# Designing a minibinder against sulfur reductase DrsE

The starting design is a helical minibinder of 92 residues, and it has no reliably predicted position on its target, the sulfur reductase DrsE from Thermoprotei.

Target sequence: MYRIVVQINDAEKLASSLNSVINLRNDLQDAEIEVVFHQSAIKALLKNGNFVNTINDLISHRITVVGCRNSLNSQRLTEDMLLQGVKVVQAGVGEIVRKQAEGWIYLKL

Starting design: NSEADRPAEFLPDMVAGQIRDIFGPDAPEPVKEIIRGFEAIEGPINLRTAVSLLEPFEKIDPEALPEEFREPLREARQLRRDIKETLERLES

Computed backbone of the complex, before any changes:
């Protein structure tokens, strides 16, 4: 069983990045998947954003969705603006490092 | 056997992006130099290299920075410590 931590950092690639996560879930049905959004991609997690249905679908298929607080701050956003079910860590890079130390496979999508 | 010895554990632009998120667009010049250091690297870096490239944050005098950058400096130092602790755990 794989454990996979995914980095998504570019708002301009969100549609293709999220489609790749969906494909990953479908291909590896037993995998543990965590997706870390940072930099401009943090906007995907907004309650009023363009990807609400997609993010909710990821969560409903047991994908852990994580936002970076530093990215929220740089985008002048707050945690209360994020979809329900999103987790927040201080630094997305730190989360990815910790997951790799635990044996998770790192993918940038 | 050690994940710390594997290439390709980090993309330098990921770390540069995190530093930019921490300090914002008006980062002090010593911080911009560190960002440029990561941006100059082609290809992935390992945990040990990332810790080394972040070391200059330890040498910046917080009193030499405008006050708004002192908390960002503490966060950058903490990021380095988190990576260093991970490296030490993998090597122990």
């Amino acid at each position: 069983m794989y454990r996979i931590v995914v980095q998504i950092n570019d708002a301009e690639k969100l549609a293709s990045s999220l489609n790749s996560v969906i494909n990953l879930r479908n291909d590896l049905q037993d995998a543990e998947i965590e997706v870390v959004f940072h930099q401009s991609a943090i906007k995907a997690l907004l309650k009023n954003g363009n990807f609400v249905n997609t993010i909710n679908d990821l969560i409903s298929h047991r994908i852990t969705v994580v936002g970076c607080r530093n990215s929220l701050n740089s985008q002048r956003l707050t945690e209360d603006m994020l979809l329900q079910g999103v987790k927040v860590v201080q630094a997305g890079v730190g989360e990815i490092v910790r997951k790799q130390a635990e044996g998770w496979i790192y993918l940038k999508l | 056997n050690s994940e710390a010895d594997r290439p390709a554990e980090f993309l330098p632009d990921m770390v540069a992006g995190q530093i930019r998120d921490i300090f914002g667009p008006d980062a002090p010049e010593p911080v911009k130099e560190i960002i440029r250091g990561f941006e100059a690297i082609e290809g992935p870096i390992n945990l040990r290299t990332a810790v080394s490239l972040l070391e200059p944050f330890e040498k910046i005098d917080p009193e030499a920075l405008p006050e708004e950058f002192r908390e960002p400096l503490r966060e950058a130092r903490q990021l380095r410590r988190d990576i260093k602790e991970t490296l030490e755990r993998l090597e122990s």

All structures and outcomes here are computed predictions, untested by experiment. Each candidate carries one or more mutations of the working design, the best binder so far, and is compared with it. Mutations are always in the binder.

## 1. D21S

D21 lies in helix 1, with no target partner that can be assigned. Is binding predicted to be tighter or looser after D21S?

Looser. Serine shortens the side chain and removes a negative charge, but the candidate's placement is also uncertain, so contacts cannot show which change matters.

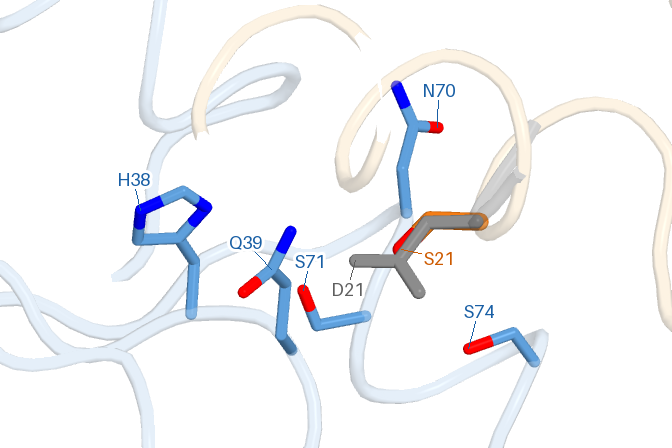
D21S near target H38, Q39, N70, S71 and S74, with the old side chain gray, the new one orange and target residues blue. The close-ups each come from a single predicted structure, whose polar contacts are dashed; the discussion ignores those that don't recur across predictions.

## 2. E3S and M14F

E3 sits in a loop and M14 in helix 1, neither with known contacts. If we make E3S and M14F, do we lose affinity?

Yes, predicted affinity falls, and the binder remains unplaced. A rigid ring may fit less easily than flexible methionine, though the lost charge at position 3 could equally be responsible.

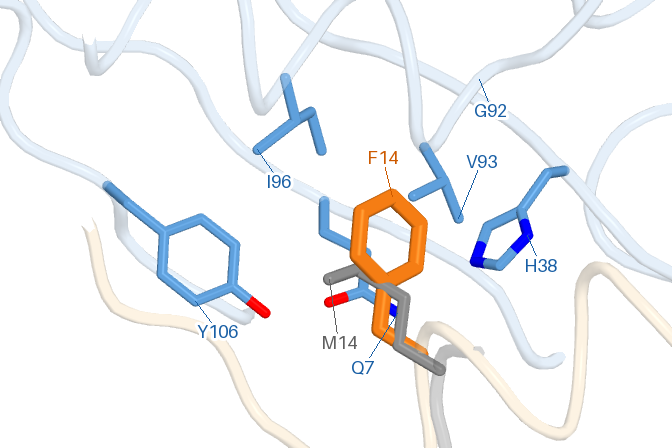
M14F with target Q7, H38, V93, I96 and Y106.

## 3. L90Q

L90 is near the end of helix 4, its partners undetermined. Is the L90Q variant a weaker or stronger partner for the target?

Apparently neither: modelled binding is about the same, still without a settled pose. Trading a hydrophobic side chain for an amide brings no advantage, and L90 stays.

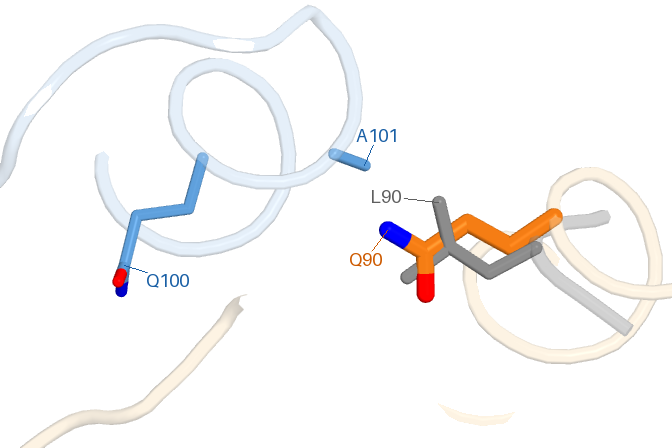
L90Q beside target Q100 and A101.

## 4. D21K and T86I

Neither D21 in helix 1 nor T86 in helix 4 has defined contacts. If the variant with D21K and T86I were made, would it lose grip on the target?

Yes, its grip is expected to loosen. One mutation reverses a charge and the other replaces a small polar residue with a hydrophobic one. No dependable structure emerges, and their effects cannot be separated.

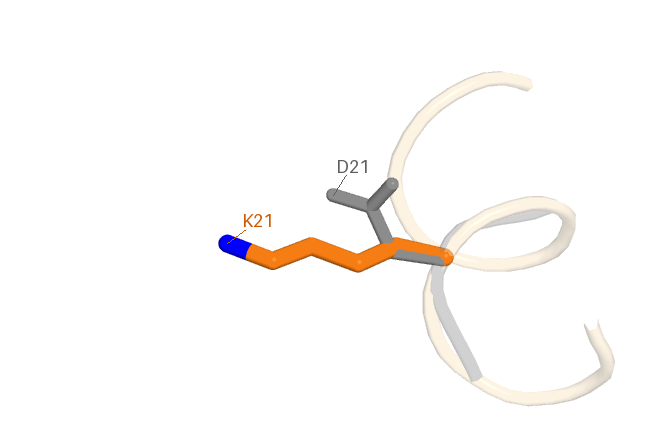
D21K, with the old binder laid onto the new pose and no target residue close enough to draw.

## 5. D21E

Glutamate keeps the charge of D21, whose partners are unknown, and adds one methylene group. Tighter or looser binding after D21E?

Looser, by prediction. The pose stays unresolved, but the result suggests that negative charge alone is insufficient here and that reach also matters.

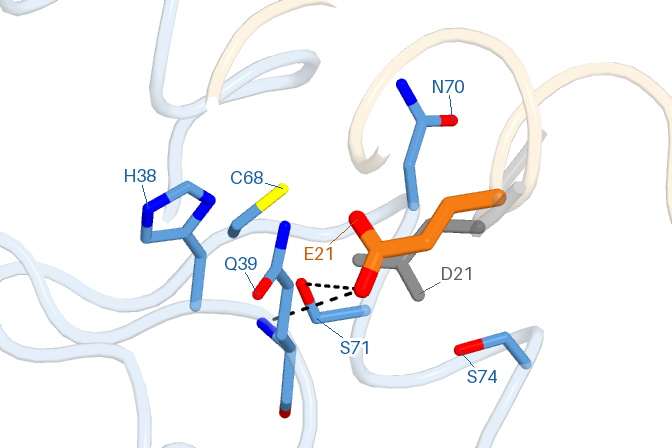
D21E with target H38, Q39, C68, N70, S71 and S74.

## 6. M14L

M14 is a hydrophobic helix 1 residue with no established target neighbours. If we make M14L, do we lose affinity?

No, predicted affinity is roughly kept, although the binder finds no clear site. Leucine's similar size and hydrophobicity may let it stand in for methionine. The working design keeps M14.

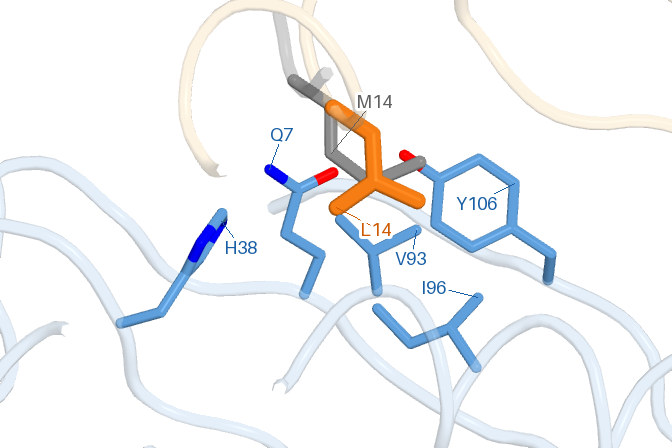
M14L among target Q7, H38, V93, I96 and Y106.

## 7. Q18M

What Q18 in helix 1 touches is uncertain. Is the Q18M variant a weaker or stronger partner for the target?

Weaker, it appears from the prediction. Methionine gives up glutamine's hydrogen-bonding amide, which may be the cost, but there is no trustworthy pose to confirm it.

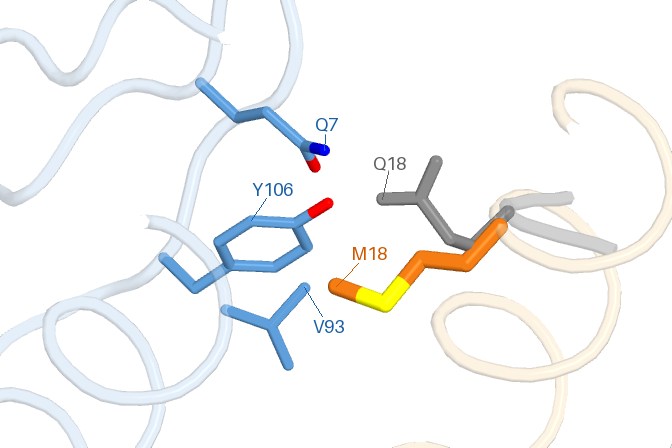
Q18M near target Q7, V93 and Y106, with the old binder laid onto the new pose.

## 8. E3N and D21P

Loop residue E3 and helical D21 are both acidic, with unassigned contacts. If the variant with E3N and D21P were made, would it lose grip?

Yes, its modelled grip loosens, and its position stays unclear. Proline lacks a backbone NH and may disturb helix 1, but the pair also removes two negative charges, so the cause is open.

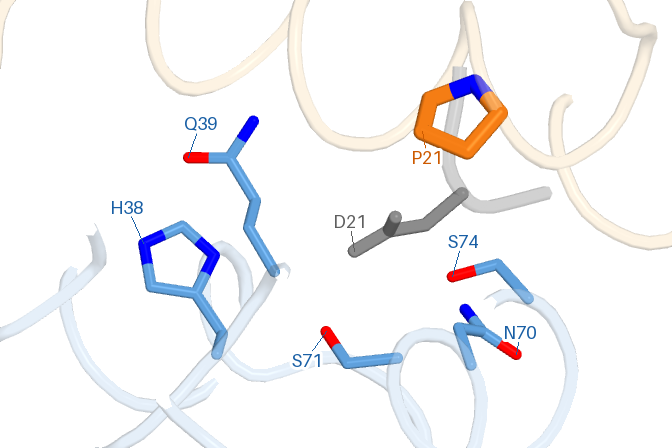
D21P with target H38, Q39, N70, S71 and S74.

## 9. T86Y and R89I

T86 and R89 lie about a turn apart in helix 4, with no identifiable partners. Tighter or looser binding after T86Y and R89I?

Computed binding is looser. Added bulk at 86 or lost charge at 89 could be responsible, and this candidate has no reliable contacts to explain the result.

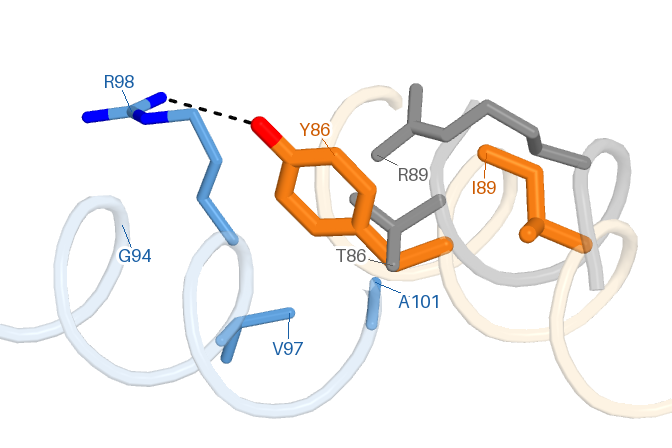
T86Y and R89I with target G94, V97, R98 and A101.

## 10. E3L

E3 lies near the binder's N terminus and has no known target contact. If we make E3L, do we lose affinity?

No, affinity is predicted to hold about level, with docking still uncertain. The charge at position 3 seems to matter little, and the mutation is not carried forward.

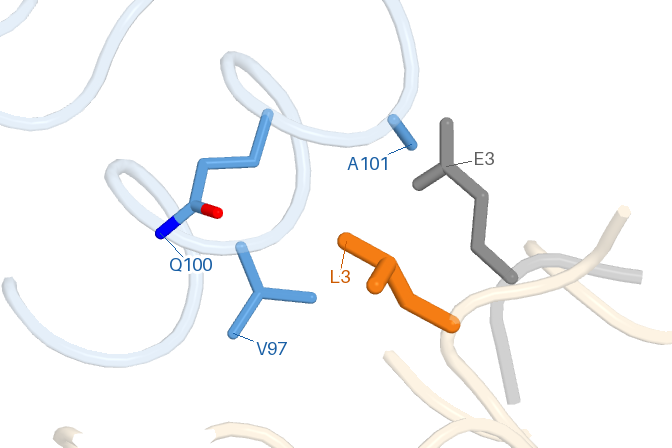
E3L near target V97, Q100 and A101, with the old binder laid onto the new pose.

## 11. D21N

Asparagine nearly matches D21 in shape but is neutral, and the aspartate's contacts remain undefined. Is the D21N variant a weaker or stronger partner?

Weaker, the prediction suggests, again without a firm placement. Since serine and glutamate also fall short, position 21 may need both the charge and the length of aspartate.

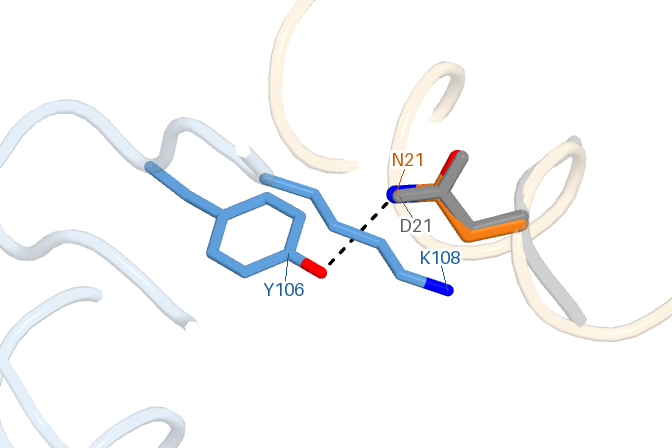
D21N near target Y106 and K108, with the old binder laid onto the new pose.

## 12. Q18E and D82E

The working design is still the starting sequence, so Q18 in helix 1 and D82 in helix 4 lack assigned partners. If the variant with Q18E and D82E were made, would it lose grip?

No, its predicted grip tightens greatly, and the binder now takes a definite position. E18 hydrogen bonds to target N70 and rests against target A91 and V93, while E82 forms a salt bridge with target R98.

A carboxylate at 18 is a strong hydrogen-bond acceptor, and the longer acid at 82 plausibly reaches the arginine more easily. This comparison cannot divide the credit. Both mutations enter the working design.

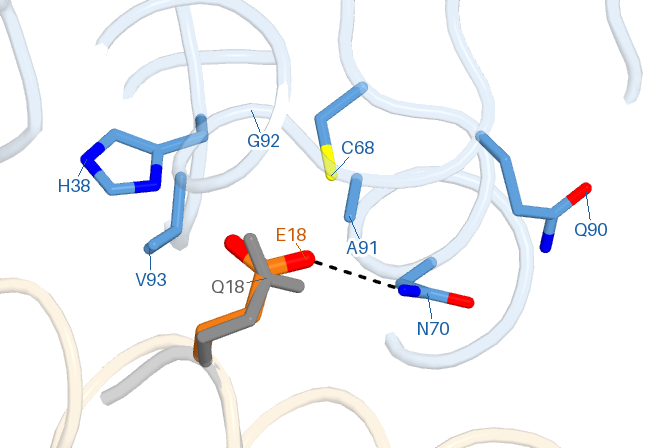
Q18E with target H38, N70, A91, G92 and V93.

## 13. I22M and E82D

I22 in helix 1 lies against target N70, and E82 pairs with target R98. Tighter or looser binding after I22M and E82D?

Looser, as modelled. M22 only grazes N70 and D82 holds no steady contact, although binder L11 now meets target K108. The shorter acid probably cannot sustain the salt bridge, but poorer packing at 22 may contribute too. Neither mutation is kept.

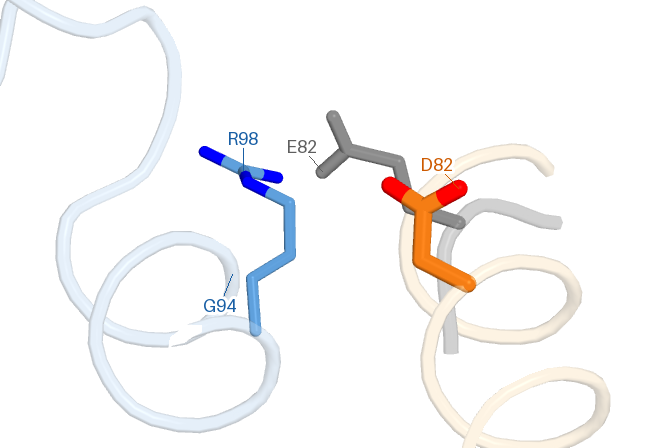
E82D beside target G94 and R98.

## 14. E18V

E18 hydrogen bonds to target N70 and sits against target A91 and V93. If we make E18V, do we lose affinity?

Yes, predicted affinity falls sharply, and the binder can no longer be placed reliably. Valine's short, branched side chain cannot hydrogen bond, which suggests that this site needs a polar group with reach despite its hydrophobic neighbours.

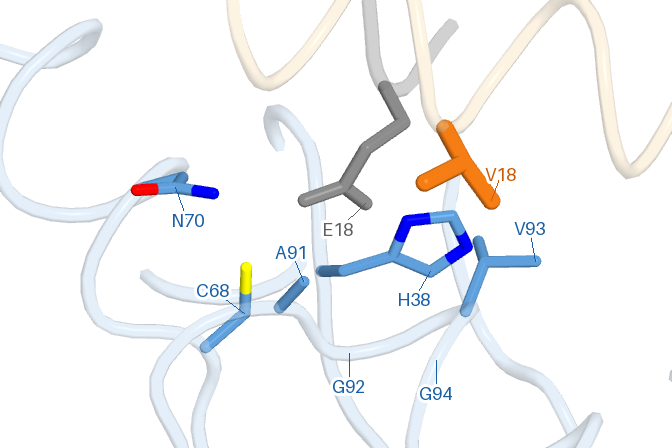
E18V with target H38, N70, A91, G92 and V93.

## 15. V15I

V15 in helix 1 makes only glancing contact with target V93. Is the V15I variant a weaker or stronger partner?

Much stronger, by prediction, and I15 joins the working design. It still just brushes V93, so its own contacts do not explain the gain.

The changes appear in the binder's nearby loop. F10 leaves target V97 for target I96, Q100 and Y106, while A8 loses its contact with Q100 and E9 loses its backbone hydrogen bond to that residue. The extra carbon at 15 may nudge the loop into a better fit.

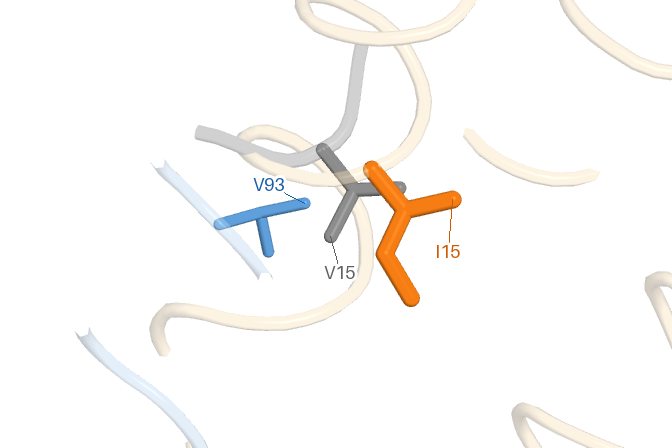
V15I beside target V93.

## 16. I22L and E82L

I22 contacts target N70, while E82 lies against target G94 and forms the salt bridge with R98. If the variant with I22L and E82L were made, would it lose grip?

Yes, its grip is expected to loosen greatly, and the defined pose disappears. Leucine cannot form an ion pair with arginine, a likely cost, though the altered branching at 22 may share the blame. I22 and E82 stay.

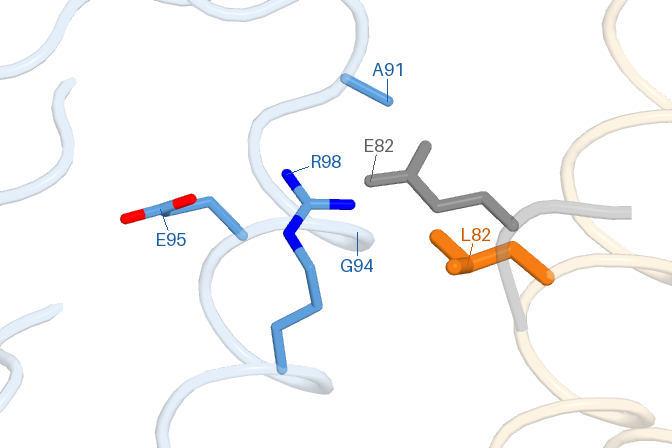
E82L with target A91, G94, E95 and R98.

## 17. L79W

L79 in helix 4 makes a hydrophobic contact with target V93. Tighter or looser binding after L79W?

Far looser in the prediction, with no dependable placement left. Tryptophan is probably too large for this spot, where binder helices 1 and 4 both approach V93.

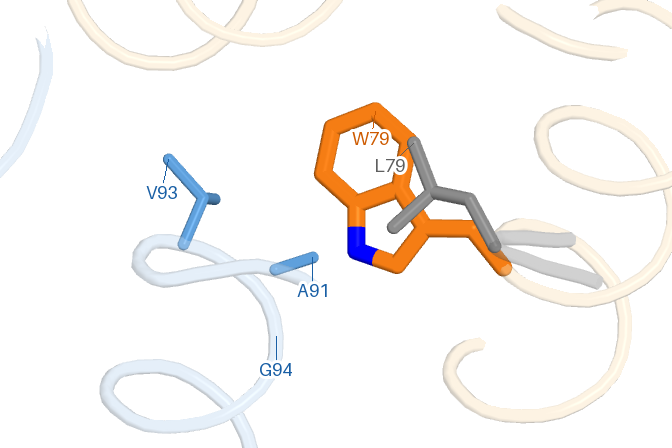
L79W with target A91, V93 and G94.

## 18. A8Y

Loop residue A8 has no lasting target contact in the working design. If we make A8Y, do we lose affinity?

No, we gain a great deal of predicted affinity, and Y8 is carried forward. It lies against target V97 and Q100. Binder R6 gains a hydrogen bond to the backbone of Q100, and binder F10 gives up target I96 and Q100 while gaining K108. The ring likely covers surface that alanine cannot reach and helps seat the loop.

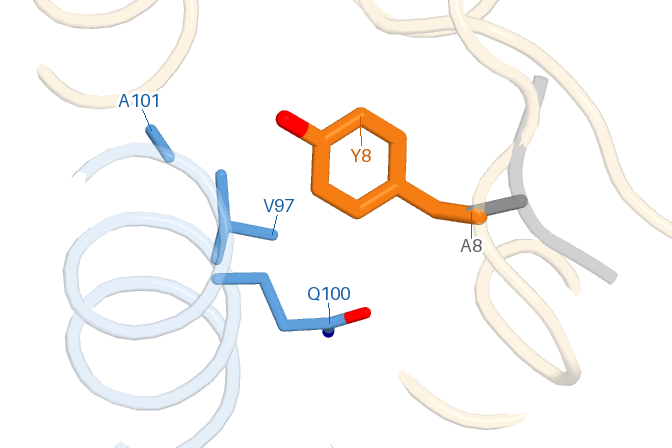
A8Y with target V97, Q100 and A101.

## 19. E18Q

E18 now hydrogen bonds to target N70 and the backbone of G92 and V93, besides resting on A91 and V93. Is the E18Q variant a weaker or stronger partner?

Much weaker, it appears from the model. Q18 keeps the packing and backbone hydrogen bonds but loses the bond to N70. Elsewhere, binder Y8, F10 and E75 lose contact with target V97, K108 and Q90, respectively. Since the two side chains are so alike in shape, the carboxylate itself seems to matter, perhaps by holding the wider interface in register. E18 stays.

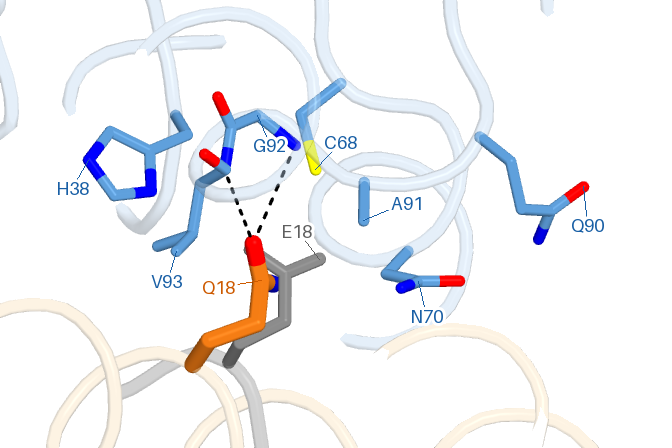
E18Q with target N70, Q90, A91, G92 and V93.

## The final design

The best design overall is candidate 18, which carries A8Y, V15I, Q18E and D82E. It is predicted to bind far better than the start, with a confidently modelled interface.

Final sequence: NSEADRPYEFLPDMIAGEIRDIFGPDAPEPVKEIIRGFEAIEGPINLRTAVSLLEPFEKIDPEALPEEFREPLREARQLRREIKETLERLES

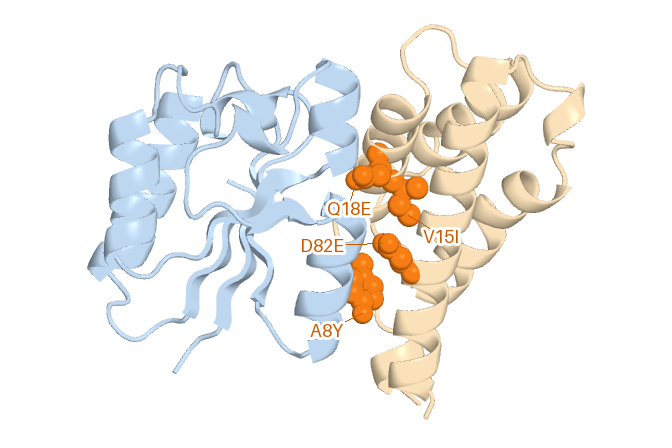
The whole final complex, with the target pale blue, the binder pale orange and side chains that differ from the start as orange spheres.

## What this target wants from a binder

The predictions favor glutamate at binder position 18, where it hydrogen bonds to target N70 and the backbone of G92 and V93. They also favor glutamate at 82, within reach of target R98, and isoleucine at 22, against N70, although neither position is ever changed alone. At 21 they prefer aspartate. Its hydrogen bonds to target S71 and S74 in the final design offer a tentative reason, since the alternatives are compared only in binders without a clear pose.

Hydrophobic contacts accompany these polar ones. Binder M14 meets target Q7, V93, I96 and Y106, binder L79 meets V93, and binder L47 and T86 meet V97. Isoleucine is favored over valine at 15, apparently through an indirect effect. In the binder's loop, tyrosine is favored at 8, against target V97 and Q100, flanked by R6 bonding to Q100 and F10 lying against Y106 and K108.

In the starting design, E3L, M14L and L90Q make little predicted difference. The predictions argue against neutralizing position 18, lengthening or neutralizing the aspartate at 21, and crowding position 79 with tryptophan. With less certainty, they also argue against giving up the salt bridge to target R98.